# Mutating a nanobody against a Kordiimonas Lrp/AsnC family regulator

The target is an Lrp/AsnC family transcriptional regulator from Kordiimonas.

Target sequence, possibly a single domain: MSSGDSIDNKILALLRENARMPLTEISKRINRSRTAVQARIHKLETTGVIKGYTILQTPYESDQITAIITVYLHERLSPEGVVDELKQLPEIRTCYQVSGDADLVIEIAQVAHDRIQEICKMLWDHENVRLTETVFIMNSLINN

Starting nanobody, numbered sequentially along the chain: EVQLVESGGGLVQAGGSLRLSCVASGITVSGRKMAWYRQPPGNERDWVATIGKSKTYYADSVKGRFTVSRDNAKNTLYLQMNSLEPEDTATYYCWDQRNQIWGQGTLVTVSS

Here is the predicted structure of the unmutated complex.
């Protein structure tokens, strides 16, 4: 808790809003000297609370998720064989083990439709896979 | 062309036994994941059993009573049904999931 005080949280909030905000403006908004703000930011960086800075850009088309596959297993508690095969595929962005009727939910990066069908056939060949359901993403309406 | 042809259905009394066959062409059943489904009259198609390369799986309603097997030389899948109950009355289908192909089905009627 030693670095989680209200001043550090205010600095973090301002930097989330605008990472290029000048020290003079941060100082004004939180009513602290520029030297104090600079020292606090330096400490947040060196302790790893601020891991770095990046930009928001239009995602590369190849990184967008375009399909979701839901997998139903015969042995729900033994997904390892299926998951190990999925790990070998660069198109798989995420594989969740989920509650409810389904067992796995897989998010697939943008690839040719034939490649999605190949992935489905690999899943169908696995003896622990009972059923799959594939949906294609028509639009991404909220990206946080 | 992949075809699956079921046979062996018929009328049987409760407690009896029946063996269904599914002859495949266009694919080899050896080592291949294949399944049996059934459709009771007026109802949806229900999963019955799956035979994979190394394991076999059964729906809870048929465990201990039904056995799936294959004869690789005849390229044929079997479903041995024992201790049949009137609730087992259905059209039975074999299914090749890889190609999404169903057979025509064979009717099993279990009388009380």
């Amino acid at each position: 808790m030693s670095s989680g005080d209200s001043i550090d949280n205010k600095i973090l909030a301002l930097l989330r809003e605008n990472a290029r905000m000048p020290l003079t403006e941060i100082s004004k908004r939180i009513n602290r000297s520029r030297t104090a703000v600079q020292a606090r930011i330096h400490k947040l960086e060196t302790t790893g609370v601020i891991k770095g800075y990046t930009i928001l850009q239009t995602p590369y088309e190849s990184d967008q998720i375009t399909a979701i596959i839901t997998v139903y297993l015969h042995e729900r508690l033994s997904p390892e064989g299926v998951v190990d095969e999925l790990k070998q595929l660069p198109e798989i962005r995420t594989c969740y083990q989920v509650s409810g009727d389904a067992d796995l939910v897989i998010e697939i990066a943008q690839v040719a439709h034939d490649r999605i069908q190949e992935i489905c056939k690999m899943l169908w060949d696995h003896e622990n896979v009972r059923l799959t359901e594939t949906v294609f993403i028509m639009n991404s309406l909220i990206n946080n | 062309e992949v075809q699956l042809v079921e046979s062996g259905g018929g009328l049987v009394q409760a407690g009896g036994s029946l063996r269904l066959s599914c002859v495949a062409s266009g694919i080899t059943v050896s080592g291949r994941k294949m399944a049996w489904y059934r459709q009771p009259p007026g109802n949806e198609r229900d999963w019955v059993a799956t035979i994979g390369k190394s394991k076999t799986y059964y729906a809870d309603s048929v465990k201990g009573r039904f056995t799936v097997s294959r004869d690789n030389a005849k390229n044929t899948l079997y479903l041995q049904m024992n201790s049949l109950e009137p609730e087992d009355t259905a059209t039975y289908y074999c299914w090749d999931q890889r190609n999404q192909i169903w057979g025509q089905g064979t009717l099993v009627t279990v009388s009380s």

All structures and binding changes here are computational predictions, not experimental observations.

## Step 1: glycine 52 to lysine, serine 54 to lysine, arginine 98 to tyrosine

This triple mutation is predicted to be a strongly affinity-reducing change. In the starting binder's CDR2 loop, Gly52 grazes target Glu127 and Ser54 hydrogen-bonds to it. In CDR3, Arg98 contacts target Lys121 and forms a salt bridge with target Asp125. The variant cannot be placed reliably, and no single mutation can be blamed. The starting sequence remains the working design.

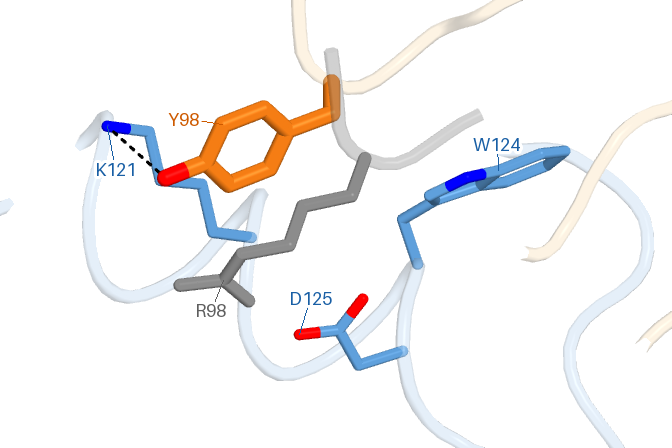
Arginine 98 to tyrosine, with the old side chain gray, the new one orange, and target Lys121, Trp124 and Asp125 blue. Each close-up shows one of several predicted models, with close polar atoms joined by dashes; the description keeps to bonds found in a majority of the models.

## Step 2: tyrosine 57 to phenylalanine

Judged against the working design, tyrosine 57 to phenylalanine confers improved predicted binding. Either ring at this CDR2 position rests against target His74 and Glu75, so the contacts do not explain the gain. Removing the hydroxyl may spare the cost of partly burying a polar group without a partner. Phe57 is carried forward.

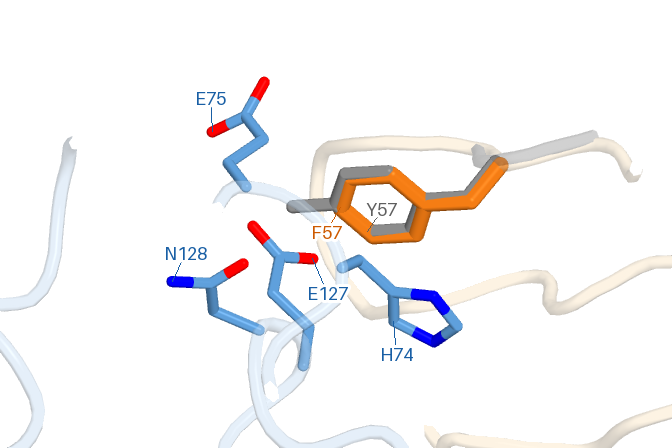
Tyrosine 57 to phenylalanine beside target His74, Glu75 and Glu127.

## Step 3: threonine 50 to asparagine, serine 54 to asparagine, phenylalanine 57 to leucine

Against the target, these mutations make for a much worse predicted binder. They alter CDR2 where Thr50 hydrogen-bonds to target His74, Ser54 bonds to target Glu127, and Phe57 supplies its ring. No dependable pose emerges to show what the replacements do, and all are discarded.

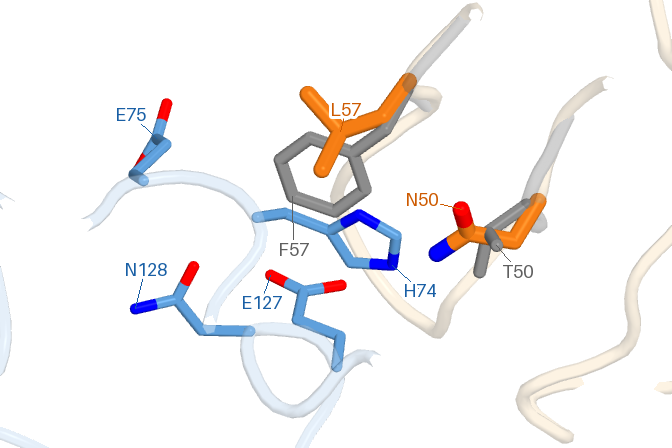
Phenylalanine 57 to leucine and threonine 50 to asparagine, overlaid on the earlier pose near target His74 and Glu75.

## Step 4: lysine 55 to histidine, phenylalanine 57 to tyrosine, tryptophan 95 to glutamine

With these mutations, predicted binding goes down sharply. Binder Lys55 forms a salt bridge with target Glu75. Histidine, shorter and mostly uncharged, loses it and hydrogen-bonds to target Glu127, while binder Ser54 loses its side-chain bond there. In CDR3, Gln95 gives up tryptophan's faint touch on target Arg130, and Arg98 stops leaning on target Lys121.

Restoring tyrosine undoes step 2, and the missing salt bridge plausibly adds to the cost. The working design stands.

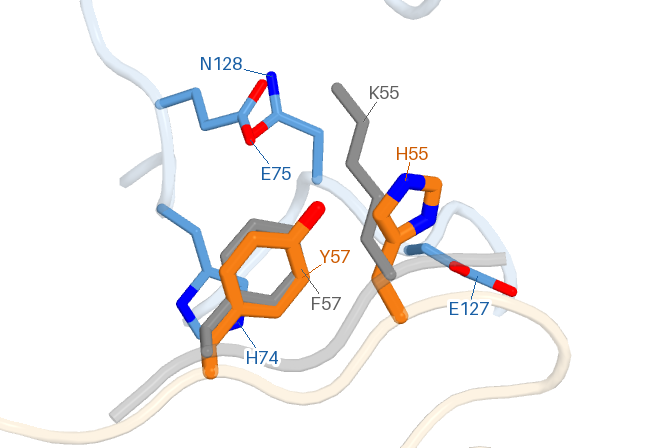
Phenylalanine 57 to tyrosine and lysine 55 to histidine near target His74, Glu75 and Glu127.

## Step 5: serine 54 to lysine

This variant's modelled grip on the target is looser than before. Binder Lys54 keeps the backbone hydrogen bond to target Glu127 but loses the one from serine's hydroxyl. Binder Gln97 also loses its bond to the backbone of target Arg130.

A nearby opposite charge does not guarantee a salt bridge, and none forms here. A short hydroxyl-bearing side chain seems better placed, so Ser54 stays.

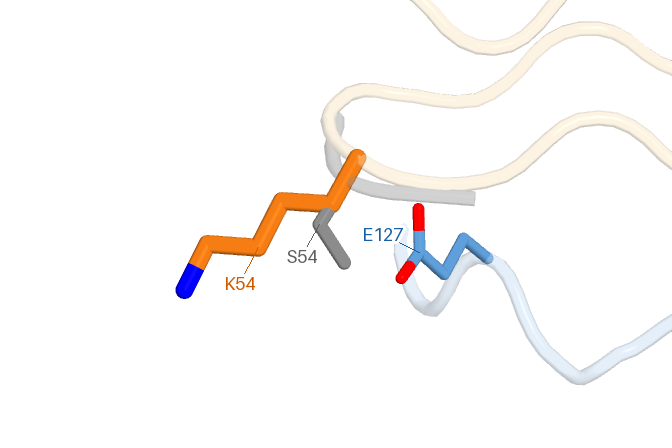
Serine 54 to lysine beside target Glu127.

## Step 6: lysine 33 to proline, lysine 55 to arginine

Owing to this pair, the complex is predicted to weaken. Lys33, in CDR1, hydrogen-bonds to the target backbone at Trp124, His126 and Val129. Proline has no donor and merely rests on target Asp125. Binder Gln97 shifts its bonding from target Arg130 to Trp124 and Val129, and binder Arg98 loses its packing against target Lys121.

Binder Arg55 preserves the salt bridge to target Glu75, making proline the likelier cause, though it is not tested alone. Neither is kept.

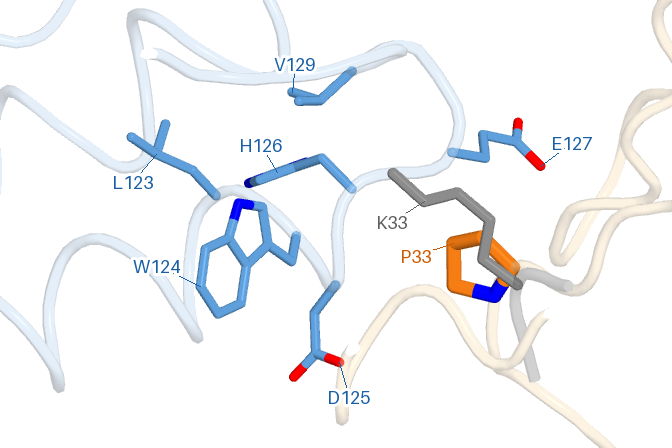
Lysine 33 to proline near target Trp124, Asp125, His126 and Val129.

## Step 7: threonine 50 to tyrosine, phenylalanine 57 to valine

For the modelled complex, this pair is a strongly affinity-reducing change. Both original binder residues lie against target His74, and the variant finds no convincing pose. Tyrosine may crowd that histidine while valine covers too little of it, but the effects cannot be separated. Both are dropped.

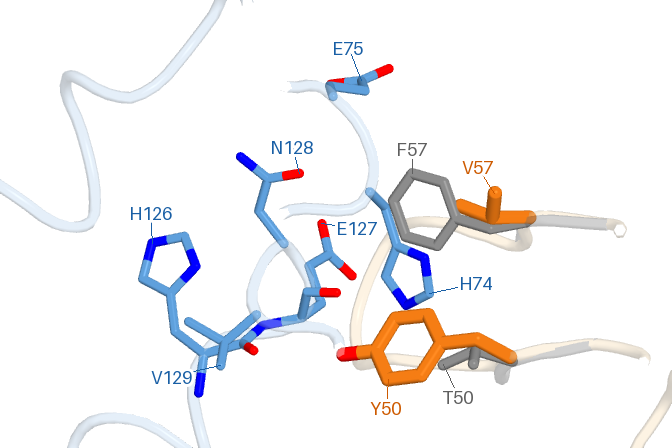
Phenylalanine 57 to valine and threonine 50 to tyrosine, overlaid on the earlier pose near target His74 and Glu75.

## Step 8: phenylalanine 57 to leucine

Compared with the working design, phenylalanine 57 to leucine confers greatly diminished predicted binding. This mutation alone leaves the binder without a reliable pose, so it could account for step 3. Hydrophobicity appears insufficient: a flat ring probably fits against target His74 and Glu75 better than a branched chain. Phe57 stays.

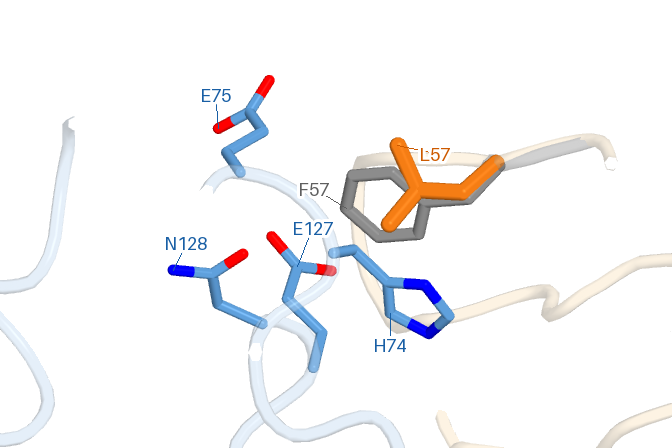
Phenylalanine 57 to leucine, overlaid on the earlier pose beside target His74 and Glu75.

## Step 9: arginine 98 to asparagine

Arginine 98 to asparagine makes for a far worse binder in the prediction. Binder Arg98 lies along target Lys121 and Asp125 and pairs with the latter's charge. The asparagine variant has no trustworthy pose, so the contacts cannot tell us whether losing arginine or introducing asparagine does the harm. The mutation is rejected.

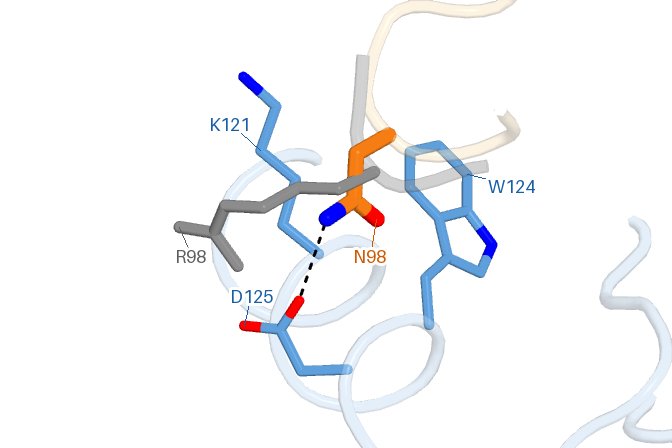
Arginine 98 to asparagine near target Lys121, Trp124 and Asp125.

## Step 10: lysine 33 to serine, lysine 55 to tyrosine

With both lysines replaced, computed binding goes down steeply, and the binder's placement becomes uncertain. Serine may be too short to reach the target backbone as Lys33 does, and tyrosine cannot reproduce Lys55's salt bridge to target Glu75. Either could matter, and the working design is unchanged.

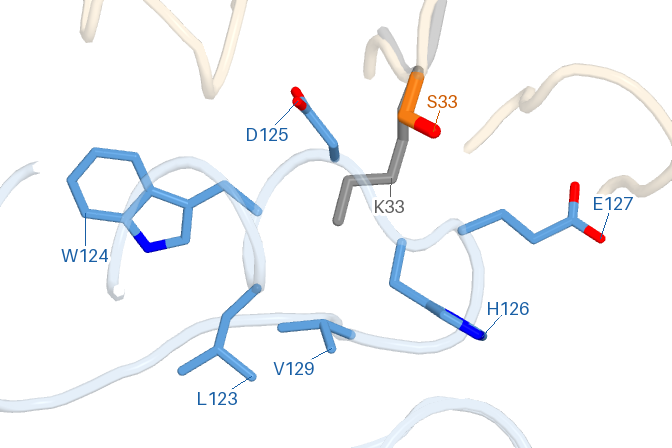
Lysine 33 to serine, overlaid on the earlier pose near target Trp124, His126 and Val129.

## Step 11: lysine 33 to asparagine, serine 54 to threonine

This variant's predicted grip is tighter than before. Binder Asn33 hydrogen-bonds to the target backbone at Trp124, Asp125 and His126, giving up lysine's bond to Val129. Binder Gln97 moves from the backbone of target Arg130 to that of Trp124 and Val129. In CDR2, Thr54 retains a hydroxyl and serine's bonds to target Glu127, while Thr50 loses its hydrogen bond to target His74.

The binder's amides may together suit this stretch of backbone better, though neither mutation can take sole credit. Both join the working design.

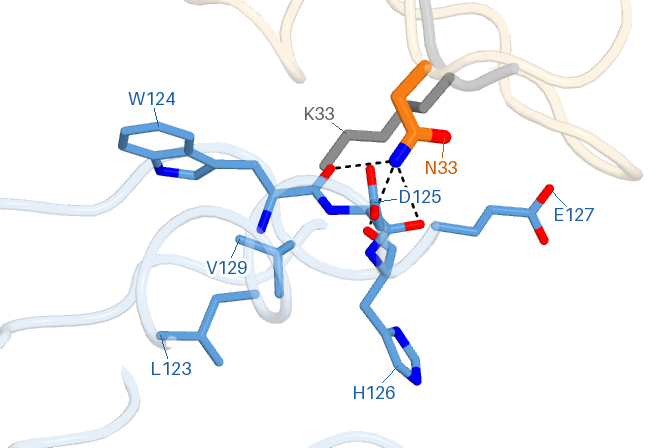
Lysine 33 to asparagine near target Trp124, Asp125, His126 and Val129.

## Step 12: glutamine 97 to tyrosine

Owing to glutamine 97 to tyrosine, the modelled complex weakens. The new ring lies against target Trp124 and Arg130, and a hydrogen bond to the latter's backbone replaces glutamine's bonds to Trp124 and Val129. Binder Thr50 regains its bond to target His74, but binder Asn33 loses its bond to target Asp125. The added packing apparently fails to repay the disturbed network, so Gln97 stays.

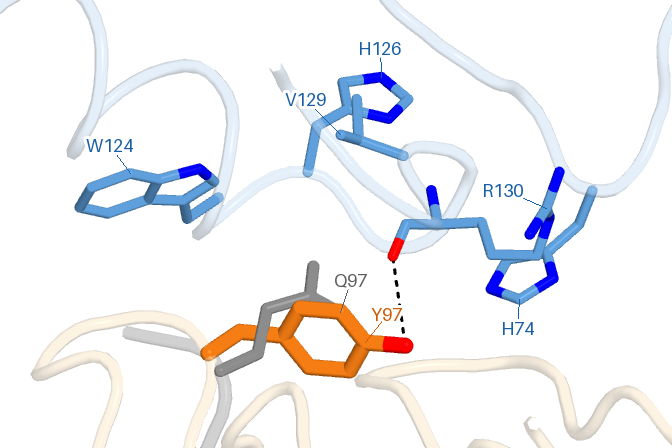
Glutamine 97 to tyrosine near target Trp124, Val129 and Arg130.

## Step 13: asparagine 33 to threonine, lysine 53 to proline, threonine 54 to methionine

Together these are predicted to be a strongly affinity-reducing change, and no credible pose results. Threonine lacks the amide that binder Asn33 offers the target backbone. Proline may disrupt the backbone bond from binder Lys53 to target Glu127, and methionine has no hydroxyl for that glutamate. Their separate effects are unknown, and none is kept.

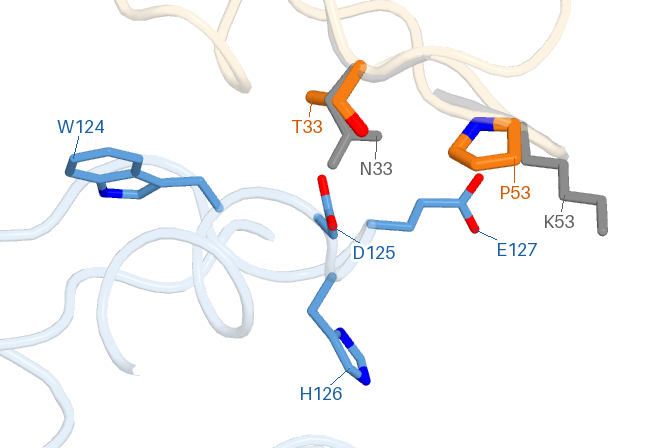
Asparagine 33 to threonine and lysine 53 to proline, overlaid on the earlier pose near target Trp124 through Glu127.

## Step 14: arginine 98 to serine

Judged against the working design, arginine 98 to serine confers essentially no change in predicted binding. A hydrogen bond to target Asp125 replaces arginine's salt bridge and packing, and binder Arg32 now sits near the similarly charged target Lys121.

The salt bridge thus looks dispensable here. The contacts do not explain why asparagine fares so differently in step 9, although that step uses an earlier working design. With no gain, Arg98 stays.

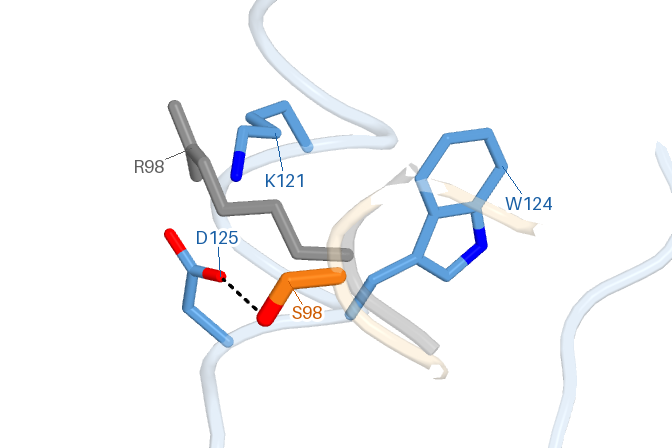
Arginine 98 to serine near target Lys121, Trp124 and Asp125.

## Step 15: asparagine 33 to tryptophan, threonine 56 to leucine, glutamine 97 to arginine

These mutations are expected to make for a much worse binder. Binder Thr56 has no stable target contact, whereas Asn33 and Gln97 both bond to the target backbone around Trp124. Larger side chains may not fit there, but without a reliable pose this remains an inference. All are discarded.

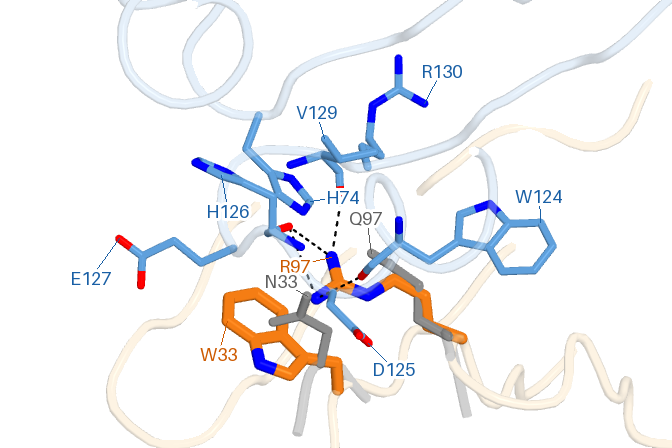
Glutamine 97 to arginine and asparagine 33 to tryptophan near target Trp124, His126 and Val129.

## Step 16: threonine 50 to serine, tryptophan 95 to phenylalanine, arginine 98 to serine

With these mutations, predicted binding goes up. Binder Ser50 only brushes target His74, where threonine sits snugly. Binder Phe95 loses tryptophan's marginal contact with target Arg130, and Ser98 again trades the salt bridge for a hydrogen bond to target Asp125.

Every side chain shrinks, and the contacts offer no clear reason for the gain. Since Ser98 alone is neutral, the benefit presumably involves the other mutations or the combination. All three are carried forward.

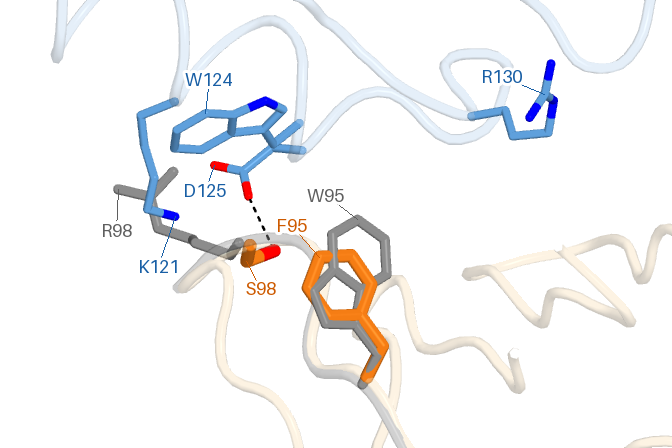
Arginine 98 to serine and tryptophan 95 to phenylalanine near target Lys121, Asp125 and Arg130.

## The resulting design

The best design comes from step 16: EVQLVESGGGLVQAGGSLRLSCVASGITVSGRNMAWYRQPPGNERDWVASIGKTKTFYADSVKGRFTVSRDNAKNTLYLQMNSLEPEDTATYYCFDQSNQIWGQGTLVTVSS

It differs from the start by Asn33, Ser50, Thr54, Phe57, Phe95 and Ser98. Its predicted binding is far better, with moderate confidence in the modelled interface.

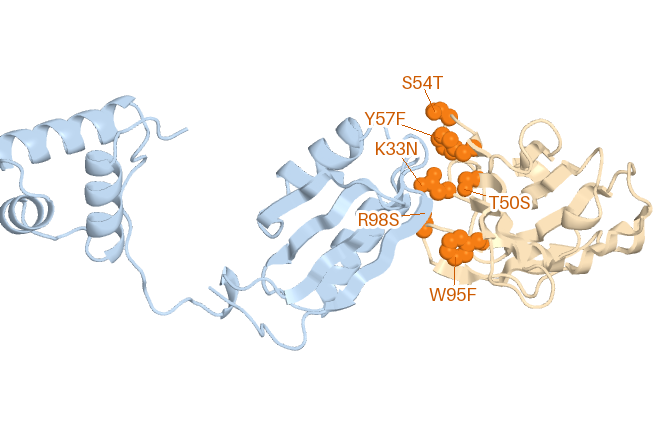
The final complex, with the target pale blue, the binder pale orange and the mutated side chains as orange spheres.

## What this target wants from a binder

The predictions favor amides at binder positions 33 and 97, asparagine and glutamine respectively, to bond with the target backbone between Trp124 and Val129. Target Glu127 is held by the binder backbone at 53 to 55 and a small hydroxyl-bearing side chain at 54. Target His74 and Glu75 favor phenylalanine at binder 57, apparently helped by a positive charge at 55. Binder Trp47 against target His74 and Arg130, and binder Gln100 against target Trp124, complete the interface but remain untested.

Smaller residues at binder 50, 95 and 98 are favored as a set. The predictions argue directly against lysine at 54, leucine at 57, tyrosine at 97 and asparagine at 98. Proline at 33 or 53 and bulky rings at 33 or 50 also look best avoided, though that evidence comes only from combined mutations.